# Antibody recognition of an archaeal DUF6293 protein

The target is a DUF6293 domain-containing protein from a Micrarchaeota archaeon. The site considered here is mostly helical, with contributions from loops and a strand.

Target sequence: MEFLFRKEPAKVLLFLKGRDSAYLSEIARETGTTYVYVTNYISVLEKKGMVSVESEGKKKMVKLTEKGKDISAHVEEIRRRVE

Starting antibody Fv: VH: EVQLVQSGAEVKKPGASVKVSCKASGYTITDYSIYWVRQAPGQGLEWIGEILALLDVTNFNEKFKSRATLTVDTSTSTAYLELSSLRSEDTAVYYCARNGDDSYWGQGTLVTVSS VL: DIQMTQSPSSLSASVGDRVTITCKASQNVDEIVAWFQQKPGKAPKGLIRSFGILESGVPSRFSGSGSGTDFTLTISSLQPEDFATYYCQQGFTIGYTFGQGTKVEIK

Modelled complex:
């Protein structure tokens, strides 16, 4: 739970909130997070039903689910109020 | 400042185990993966495995999967590599490392396996 | 497993020379290749992280480029302190495969 507000996880989550979809490499580049960290974190979010992952050739595309969109909006609001 | 400080050199006999520690300071150890890499004398770098304690994820090079254990003690901010069933070809310097925007490496731990 | 093949294995160059080291991946690794410098008796030091981005404090004479399978580390004007072994590493798959290394010696 609290990990969603940690610096790196929050950057990834909020980046996805601002988009329809993104490749894993785009997430890593734009958030400054390592690619392997992103893949591990996205796997955790997928197991929690917050994202879906589709393979397009050798790339993986990530989308927020409706649950993911809802949670991301709450994370953003909480960070704004406490920061 | 971020630092990774490893335990001292070890001399082991074939068949024994070794446990190398890697103490992290300057950041919260669960925020990043800790990777283990080794370098045999005069050789290149060989990845062993990684642990991402926050996510409860460990991954291994298949070569080491049956003999290596990675753990993190968050109360002491220390990562551990344990390698069992040692052979002479396991003689190497063992490094812990953390990646991110910038990378950080421990100073290395020489493990010598000899009869 | 993704294999990373560096060339050359070693080279000799003079101070001021432009040095180029290449790294070829056995499969597509997007832009997810890092470069490390290692001096004798020392731990590796990160130079270039994925996407060709310089790590903090690394001199601008170092640059990394490439995508897919072919990657290059360039030292635009070799300095005496650049005398080291260089490794590429892919970070695209779980695990971190290193190239075999390139030793740079100064004439």
């Amino acid at each position: 739970m609290e990990f969603l507000f940690r610096k790196e996880p929050a950057k990834v989550l909020l980046f996805l909130k601002g988009r329809d979809s993104a490749y894993l490499s785009e997430i890593a580049r734009e958030t400054g997070t390592t690619y392997v960290y992103v893949t591990n974190y996205i796997s955790v979010l997928e197991k929690k039903g917050m994202v879906s992952v589709e393979s397009e050739g050798k790339k993986k595309m990530v989308k927020l689910t409706e649950k993911g969109k809802d949670i991301s909006a709450h994370v953003e609001e909480i960070r704004r109020r406490v920061e | 400042e971020v630092q990774l400080v490893q335990s001292g050199a070890e001399v082991k006999k074939p068949g024994a185990s070794v446990k190398v520690s890697c103490k992290a300071s300057g950041y919260t150890i669960t925020d990043y993966s800790i990777y283990w890499v080794r370098q045999a004398p005069g050789q290149g770098l060989e990845w062993i495995g990684e642990i991402l304690a926050l996510l409860d994820v460990t991954n291994f090079n298949e070569k080491f999967k049956s003999r290596a254990t990675l753990t993190v003690d968050t109360s002491t901010s220390t990562a551990y590599l344990e390698l069992s069933s040692l052979r002479s070809e396991d003689t190497a310097v063992y490094y812990c490392a953390r990646n991110g925007d910038d990378s950080y490496w421990g100073q290395g731990t020489l493990v010598t396996v000899s009869s | 497993d993704i294999q990373m093949t560096q060339s050359p294995s070693s080279l000799s160059a003079s101070v001021g020379d432009r040095v180029t080291i290449t790294c070829k991946a056995s499969q597509n690794v997007d832009e997810i290749v890092a470069w490390f410098q290692q001096k004798p008796g020392k731990a590796p030091k990160g130079l270039i992280r994925s996407f060709g981005i310089l790590e903090s404090g690394v001199p601008s004479r170092f640059s990394g480029s490439g995508s897919g399978t072919d990657f290059t580390l360039t030292i635009s004007s070799l300095q005496p302190e650049d005398f080291a072994t260089y490794y590429c590493q892919q970070g695209f798959t779980i695990g971190y495969t290193f190239g075999q290394g390139t030793k740079v010696e100064i004439k």

All structures and outcomes described here come from computation, and none is a measurement. Residues are numbered sequentially along each chain, without an antibody numbering scheme. Each design is made from and compared with the baseline, the best design so far.

## The heavy-chain and light-chain loops and nearby framework

The first design, heavy-chain S33->R / light-chain F92->L, is predicted to diminish binding. It puts a long cation in CDR-H1 and removes an aromatic ring from CDR-L3. Neither it nor the starting antibody can be placed reliably on the target, so contacts cannot explain the difference.

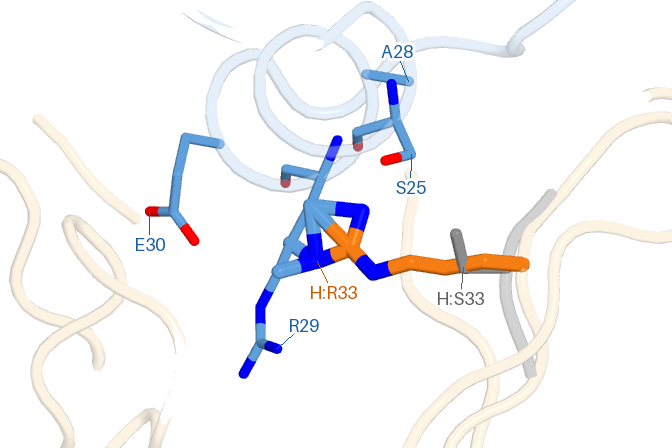
Heavy-chain S33->R near target S25, A28, R29 and E30, with the old binder laid onto the new pose, the old side chain gray, the new one orange and target residues blue. In every panel, a dashed line is a polar contact in that particular model; the text goes by what most predictions agree on, which may be fewer bonds.

Heavy-chain S33->Y / light-chain R49->E also diminishes predicted binding. A small CDR-H1 side chain becomes aromatic and a framework charge is reversed, while the docking stays uncertain.

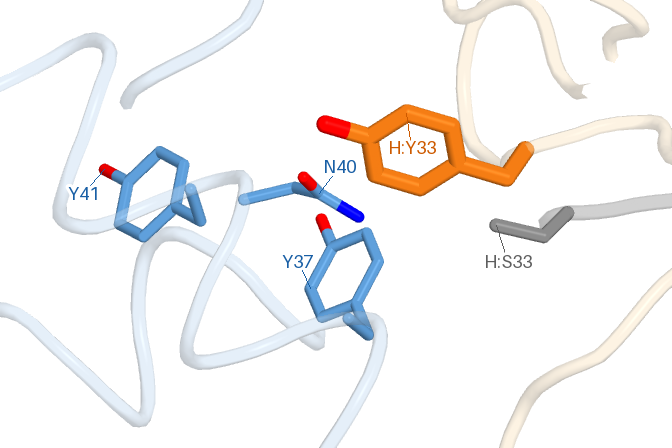
Heavy-chain S33->Y beside target Y37, N40 and Y41.

With heavy-chain L54->Y/L55->K, binding is expected to diminish. Adjacent CDR-H2 leucines give way to more polar residues. Lost hydrophobic surface may be the cause, but there is no dependable pose to confirm it.

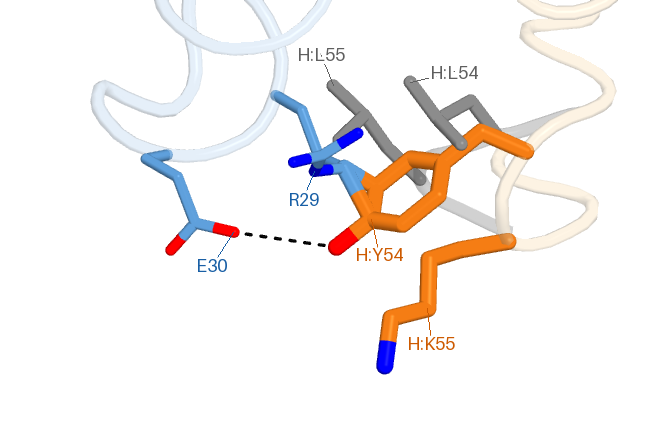
Heavy-chain L54->Y/L55->K near target R29 and E30, with the old binder overlaid on the new pose.

Heavy-chain Y32->V/S33->R/Y35->P / light-chain R49->S is predicted to diminish binding. CDR-H1 loses aromatic rings and gains a charge and a backbone-restricting proline, whose effects cannot be separated in this unsettled complex.

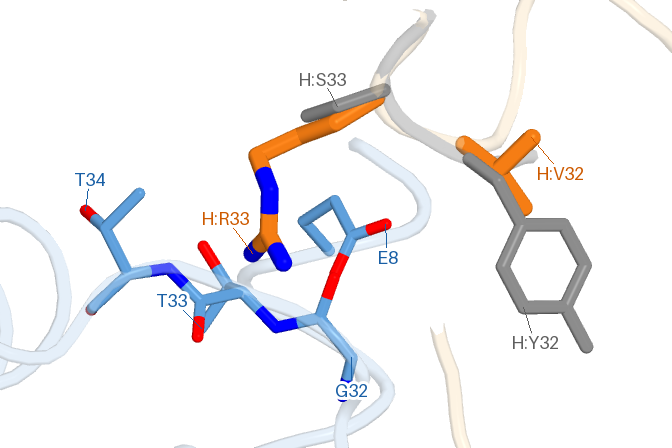
Heavy-chain Y32->V/S33->R near target E8, G32, T33 and T34, with the old binder overlaid on the new pose.

For light-chain E31->Y/R49->S, computed binding diminishes. Removing charges from CDR-L1 and the framework leaves the antibody without a clear orientation on the target.

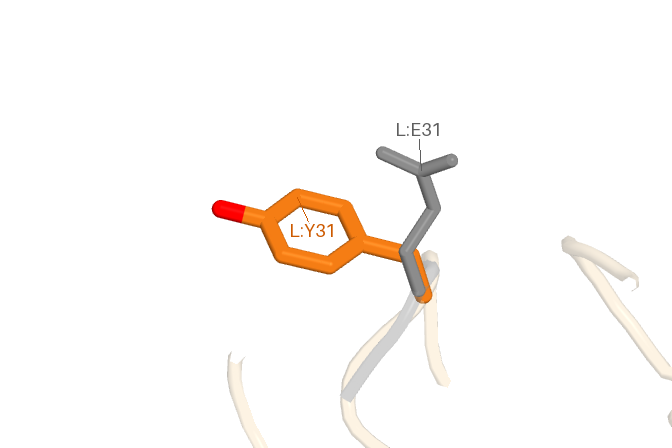
Light-chain E31->Y, with the old binder overlaid on the new pose and no target residue near enough to draw.

Light-chain E31->L/F92->L likewise diminishes modelled binding. Leucines replace an acid and an aromatic residue, and no trustworthy interface emerges. The starting antibody remains the baseline.

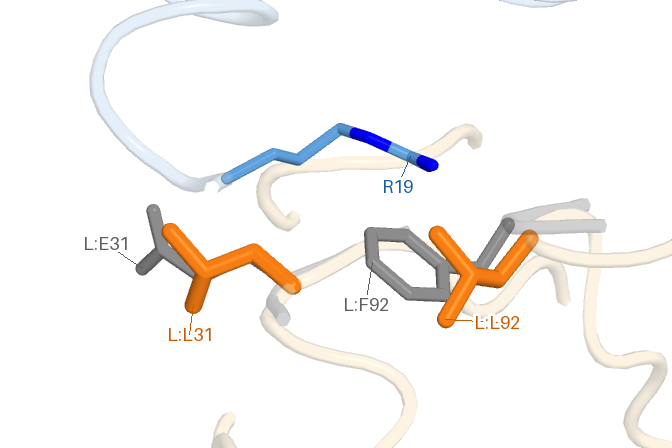
Light-chain E31->L/F92->L with target R19, the old binder overlaid on the new pose.

Light-chain N28->F/I53->R/F92->Y/T93->N is predicted to boost binding greatly and becomes the baseline. The complex now has a well-defined pose. Light-chain F28 rests against target K58 and K59, whose long methylene chains can offer a ring a nonpolar surface. Light-chain Y92 lies against target Y35 and hydrogen-bonds to the backbone of target K58. Tyrosine plausibly suits this spot because it keeps the phenylalanine ring and adds a hydroxyl donor.

Light-chain R53 meets target R29 and hydrogen-bonds to its backbone, while light-chain N93 only grazes target V36. Because the edits arrive together, none can take the credit alone.

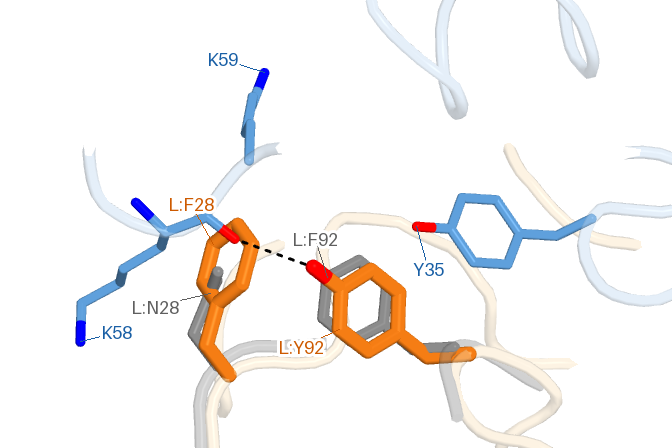
Light-chain N28->F/F92->Y with target Y35, K58 and K59.

## Around target F3, R6 and Y41

Predicted binding diminishes sharply with heavy-chain T28->Y/L54->R/L55->Y / light-chain F28->L. In the baseline, heavy-chain L54 sits against target F3, R6 and P9, and heavy-chain L55 against target F3, Y37, N40 and Y41. Heavy-chain T28 merely brushes target R6.

After the edits, the pose is no longer reliable. An arginine beside target R6 may be repelled, and tyrosine may crowd a patch that accommodates leucine. Losing the light-chain ring at target K58 and K59 could also contribute.

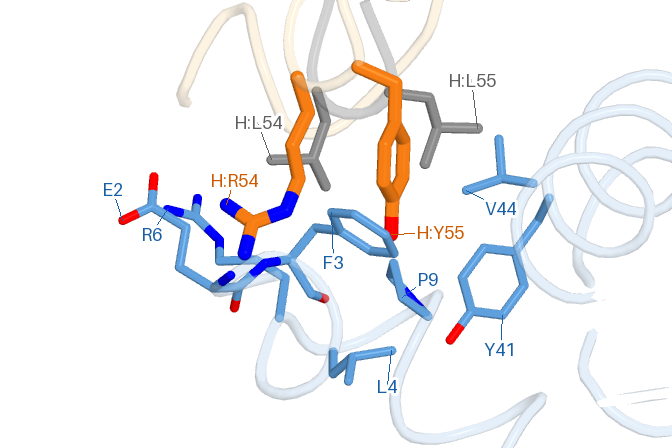
Heavy-chain L54->R/L55->Y laid onto the earlier pose, near target F3, R6, P9, Y41 and V44.

Heavy-chain T30->I / light-chain I94->Y is predicted to boost binding, and both edits join the baseline. Heavy-chain residue 30 only skims target R6 before and after, and light-chain residue 94 makes no persistent target contact in either form. The contacts do not explain this gain.

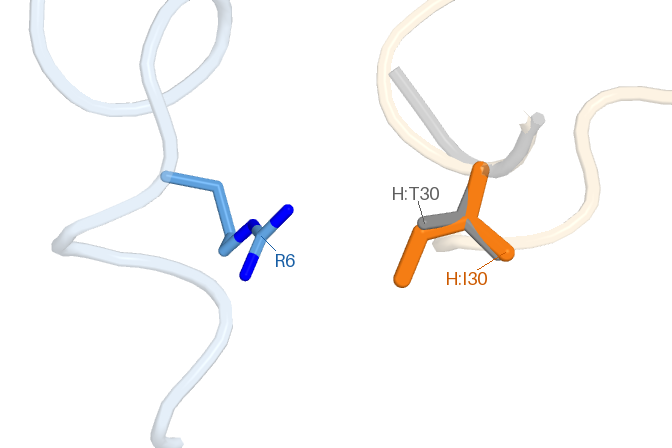
Heavy-chain T30->I beside target R6.

Heavy-chain L54->Q/L55->R/D101->E / light-chain Y92->L greatly diminishes expected binding, and the pose becomes uncertain again. Polar side chains replace the leucines covering the target's aromatic patch. Light-chain L92 lacks both the ring that met target Y35 and a hydroxyl for the target K58 backbone. Either change could matter, as could lengthening heavy-chain D101, which only just reaches target G32 in the baseline.

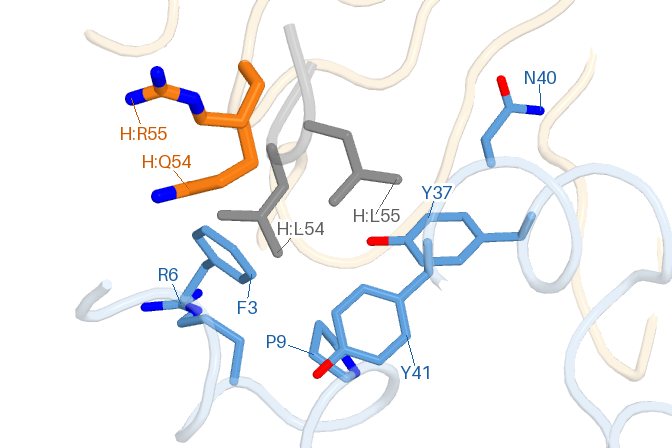
Heavy-chain L54->Q/L55->R laid onto the earlier pose, near target F3, R6, P9, Y37, N40 and Y41.

## Around target T34 and E8

In CDR-H3, heavy-chain N99->D/G100->S boosts predicted binding and is carried forward. Heavy-chain N99 simply rests on target T34, whereas D99 keeps that contact and adds a hydrogen bond. A carboxylate is a strong acceptor, which may suit the threonine better than an amide of similar size. Heavy-chain residue 100 stays in marginal contact with target T34, though a contribution from serine cannot be excluded.

Elsewhere, heavy-chain Y32 gains packing and a hydrogen bond with target E8, and heavy-chain L55 reaches target V44. Part of the benefit may therefore come from a wider settling of the interface.

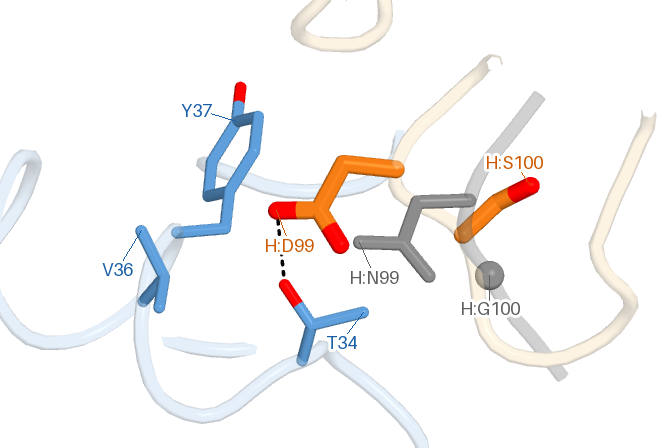
Heavy-chain N99->D/G100->S with target T34, V36 and Y37.

Heavy-chain Y32->W / light-chain F28->L is predicted to diminish binding. The tryptophan spreads across target E8, T33 and Y37 but loses the tyrosine's hydrogen bond to E8. The leucine still touches target K58 but no longer K59. Also lost are the hydrogen bond between heavy-chain D99 and target T34 and the salt bridge between light-chain D30 and target K59. Broader packing by tryptophan apparently does not repay these losses.

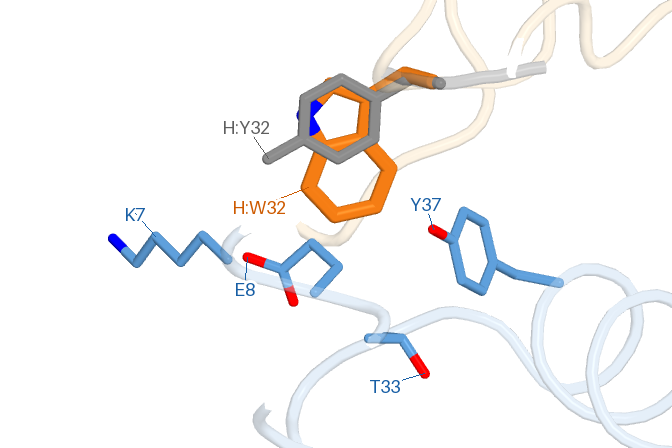
Heavy-chain Y32->W among target K7, E8, T33 and Y37.

Binding is expected to diminish with heavy-chain D99->S / light-chain I32->L. The shorter serine scarcely reaches target T34, and the hydrogen bond disappears. Light-chain residue 32 lies against target Y35 as either isomer. This points to the heavy-chain edit as the likelier cause, although it is not tested alone.

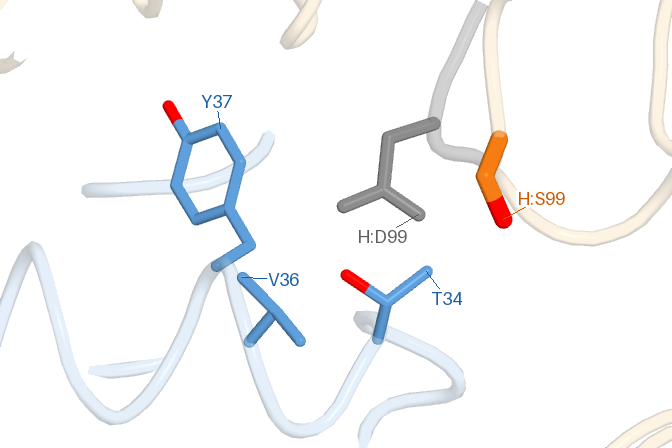
Heavy-chain D99->S with target T34, V36 and Y37.

## Around target R6, V36 and Y37

Heavy-chain D31->S/D101->Y leaves predicted binding about the same, so the baseline stands. At heavy-chain position 31, a salt bridge to target R6 gives way to glancing contact with target R6 and Y37. At heavy-chain position 101, tyrosine rests on target G32 as aspartate does. The salt bridge may be worth little, as is common for exposed ion pairs, or the edits may offset each other.

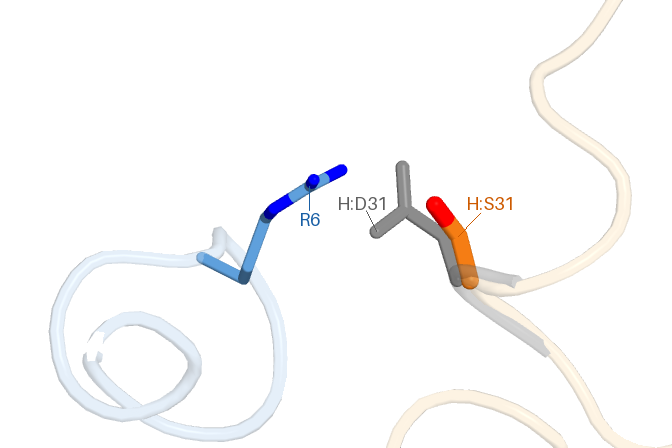
Heavy-chain D31->S beside target R6.

Heavy-chain Y32->G / light-chain Y96->N is predicted to diminish binding severely. Glycine gives up the packing and hydrogen bond at target E8 and only brushes target Y37. Light-chain Y96 covers target V36, but the asparagine has no lasting target contact.

CDR-H2 contacts shift as well. Heavy-chain E50 loses its hydrogen bond to target N40, heavy-chain L52 comes against that asparagine, and heavy-chain L55 trades target F3 and V44 for target Y37 and N40. One or both tyrosines probably help hold the wider interface in register.

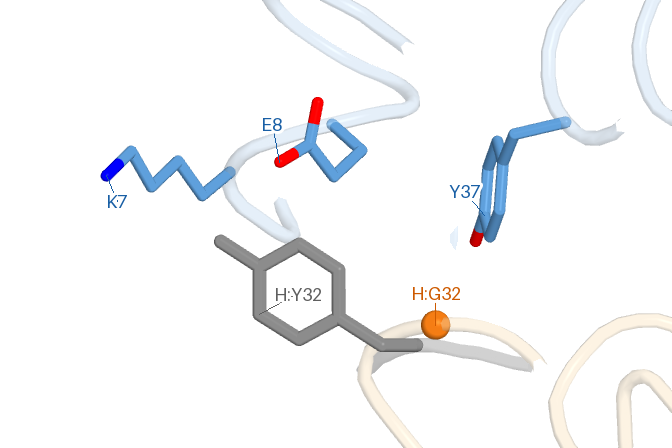
Heavy-chain Y32->G with target K7, E8 and Y37.

## The interface as a whole

The best design carries heavy-chain T30->I/N99->D/G100->S and light-chain N28->F/I53->R/F92->Y/T93->N/I94->Y. Together these edits are predicted to boost binding greatly over the start, with a confidently modelled interface.

Final sequence: VH: EVQLVQSGAEVKKPGASVKVSCKASGYTIIDYSIYWVRQAPGQGLEWIGEILALLDVTNFNEKFKSRATLTVDTSTSTAYLELSSLRSEDTAVYYCARDSDDSYWGQGTLVTVSS VL: DIQMTQSPSSLSASVGDRVTITCKASQFVDEIVAWFQQKPGKAPKGLIRSFGRLESGVPSRFSGSGSGTDFTLTISSLQPEDFATYYCQQGYNYGYTFGQGTKVEIK

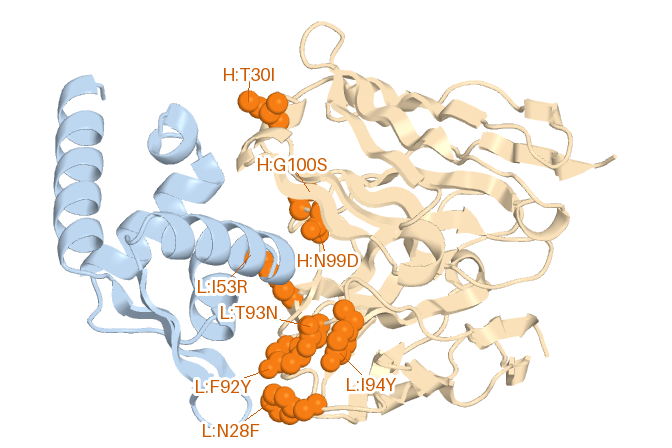
The whole final complex, with the target pale blue, the antibody pale orange and side chains that differ from the start as orange spheres.

On the heavy chain, the predictions favor aliphatic side chains over the target's aromatic patch: L54 against target F3, R6 and P9, and L55 against target F3, Y41 and V44. They also favor well-placed hydrogen-bonding groups, with heavy-chain Y32 facing target E8 and heavy-chain D99 facing target T34. Heavy-chain E50 and N59 hydrogen-bond to target N40, but neither is varied.

On the light chain, the predictions favor aromatic rings: F28 against target K58 and K59, Y92 against target Y35 and the K58 backbone, and Y96 over target V36. Acidic light-chain D30 and E31 complement target K59 and R29, respectively. Light-chain R53 is retained, but its earlier contact with target R29 is not among the final interactions.

The predictions disfavor polar or charged replacements for heavy-chain L54 and L55, loss of the tyrosine at heavy-chain position 32, serine at heavy-chain position 99, and removal of those light-chain rings. Heavy-chain positions 31 and 101 appear more tolerant. Since every design combines edits, each of these single-position preferences remains an inference.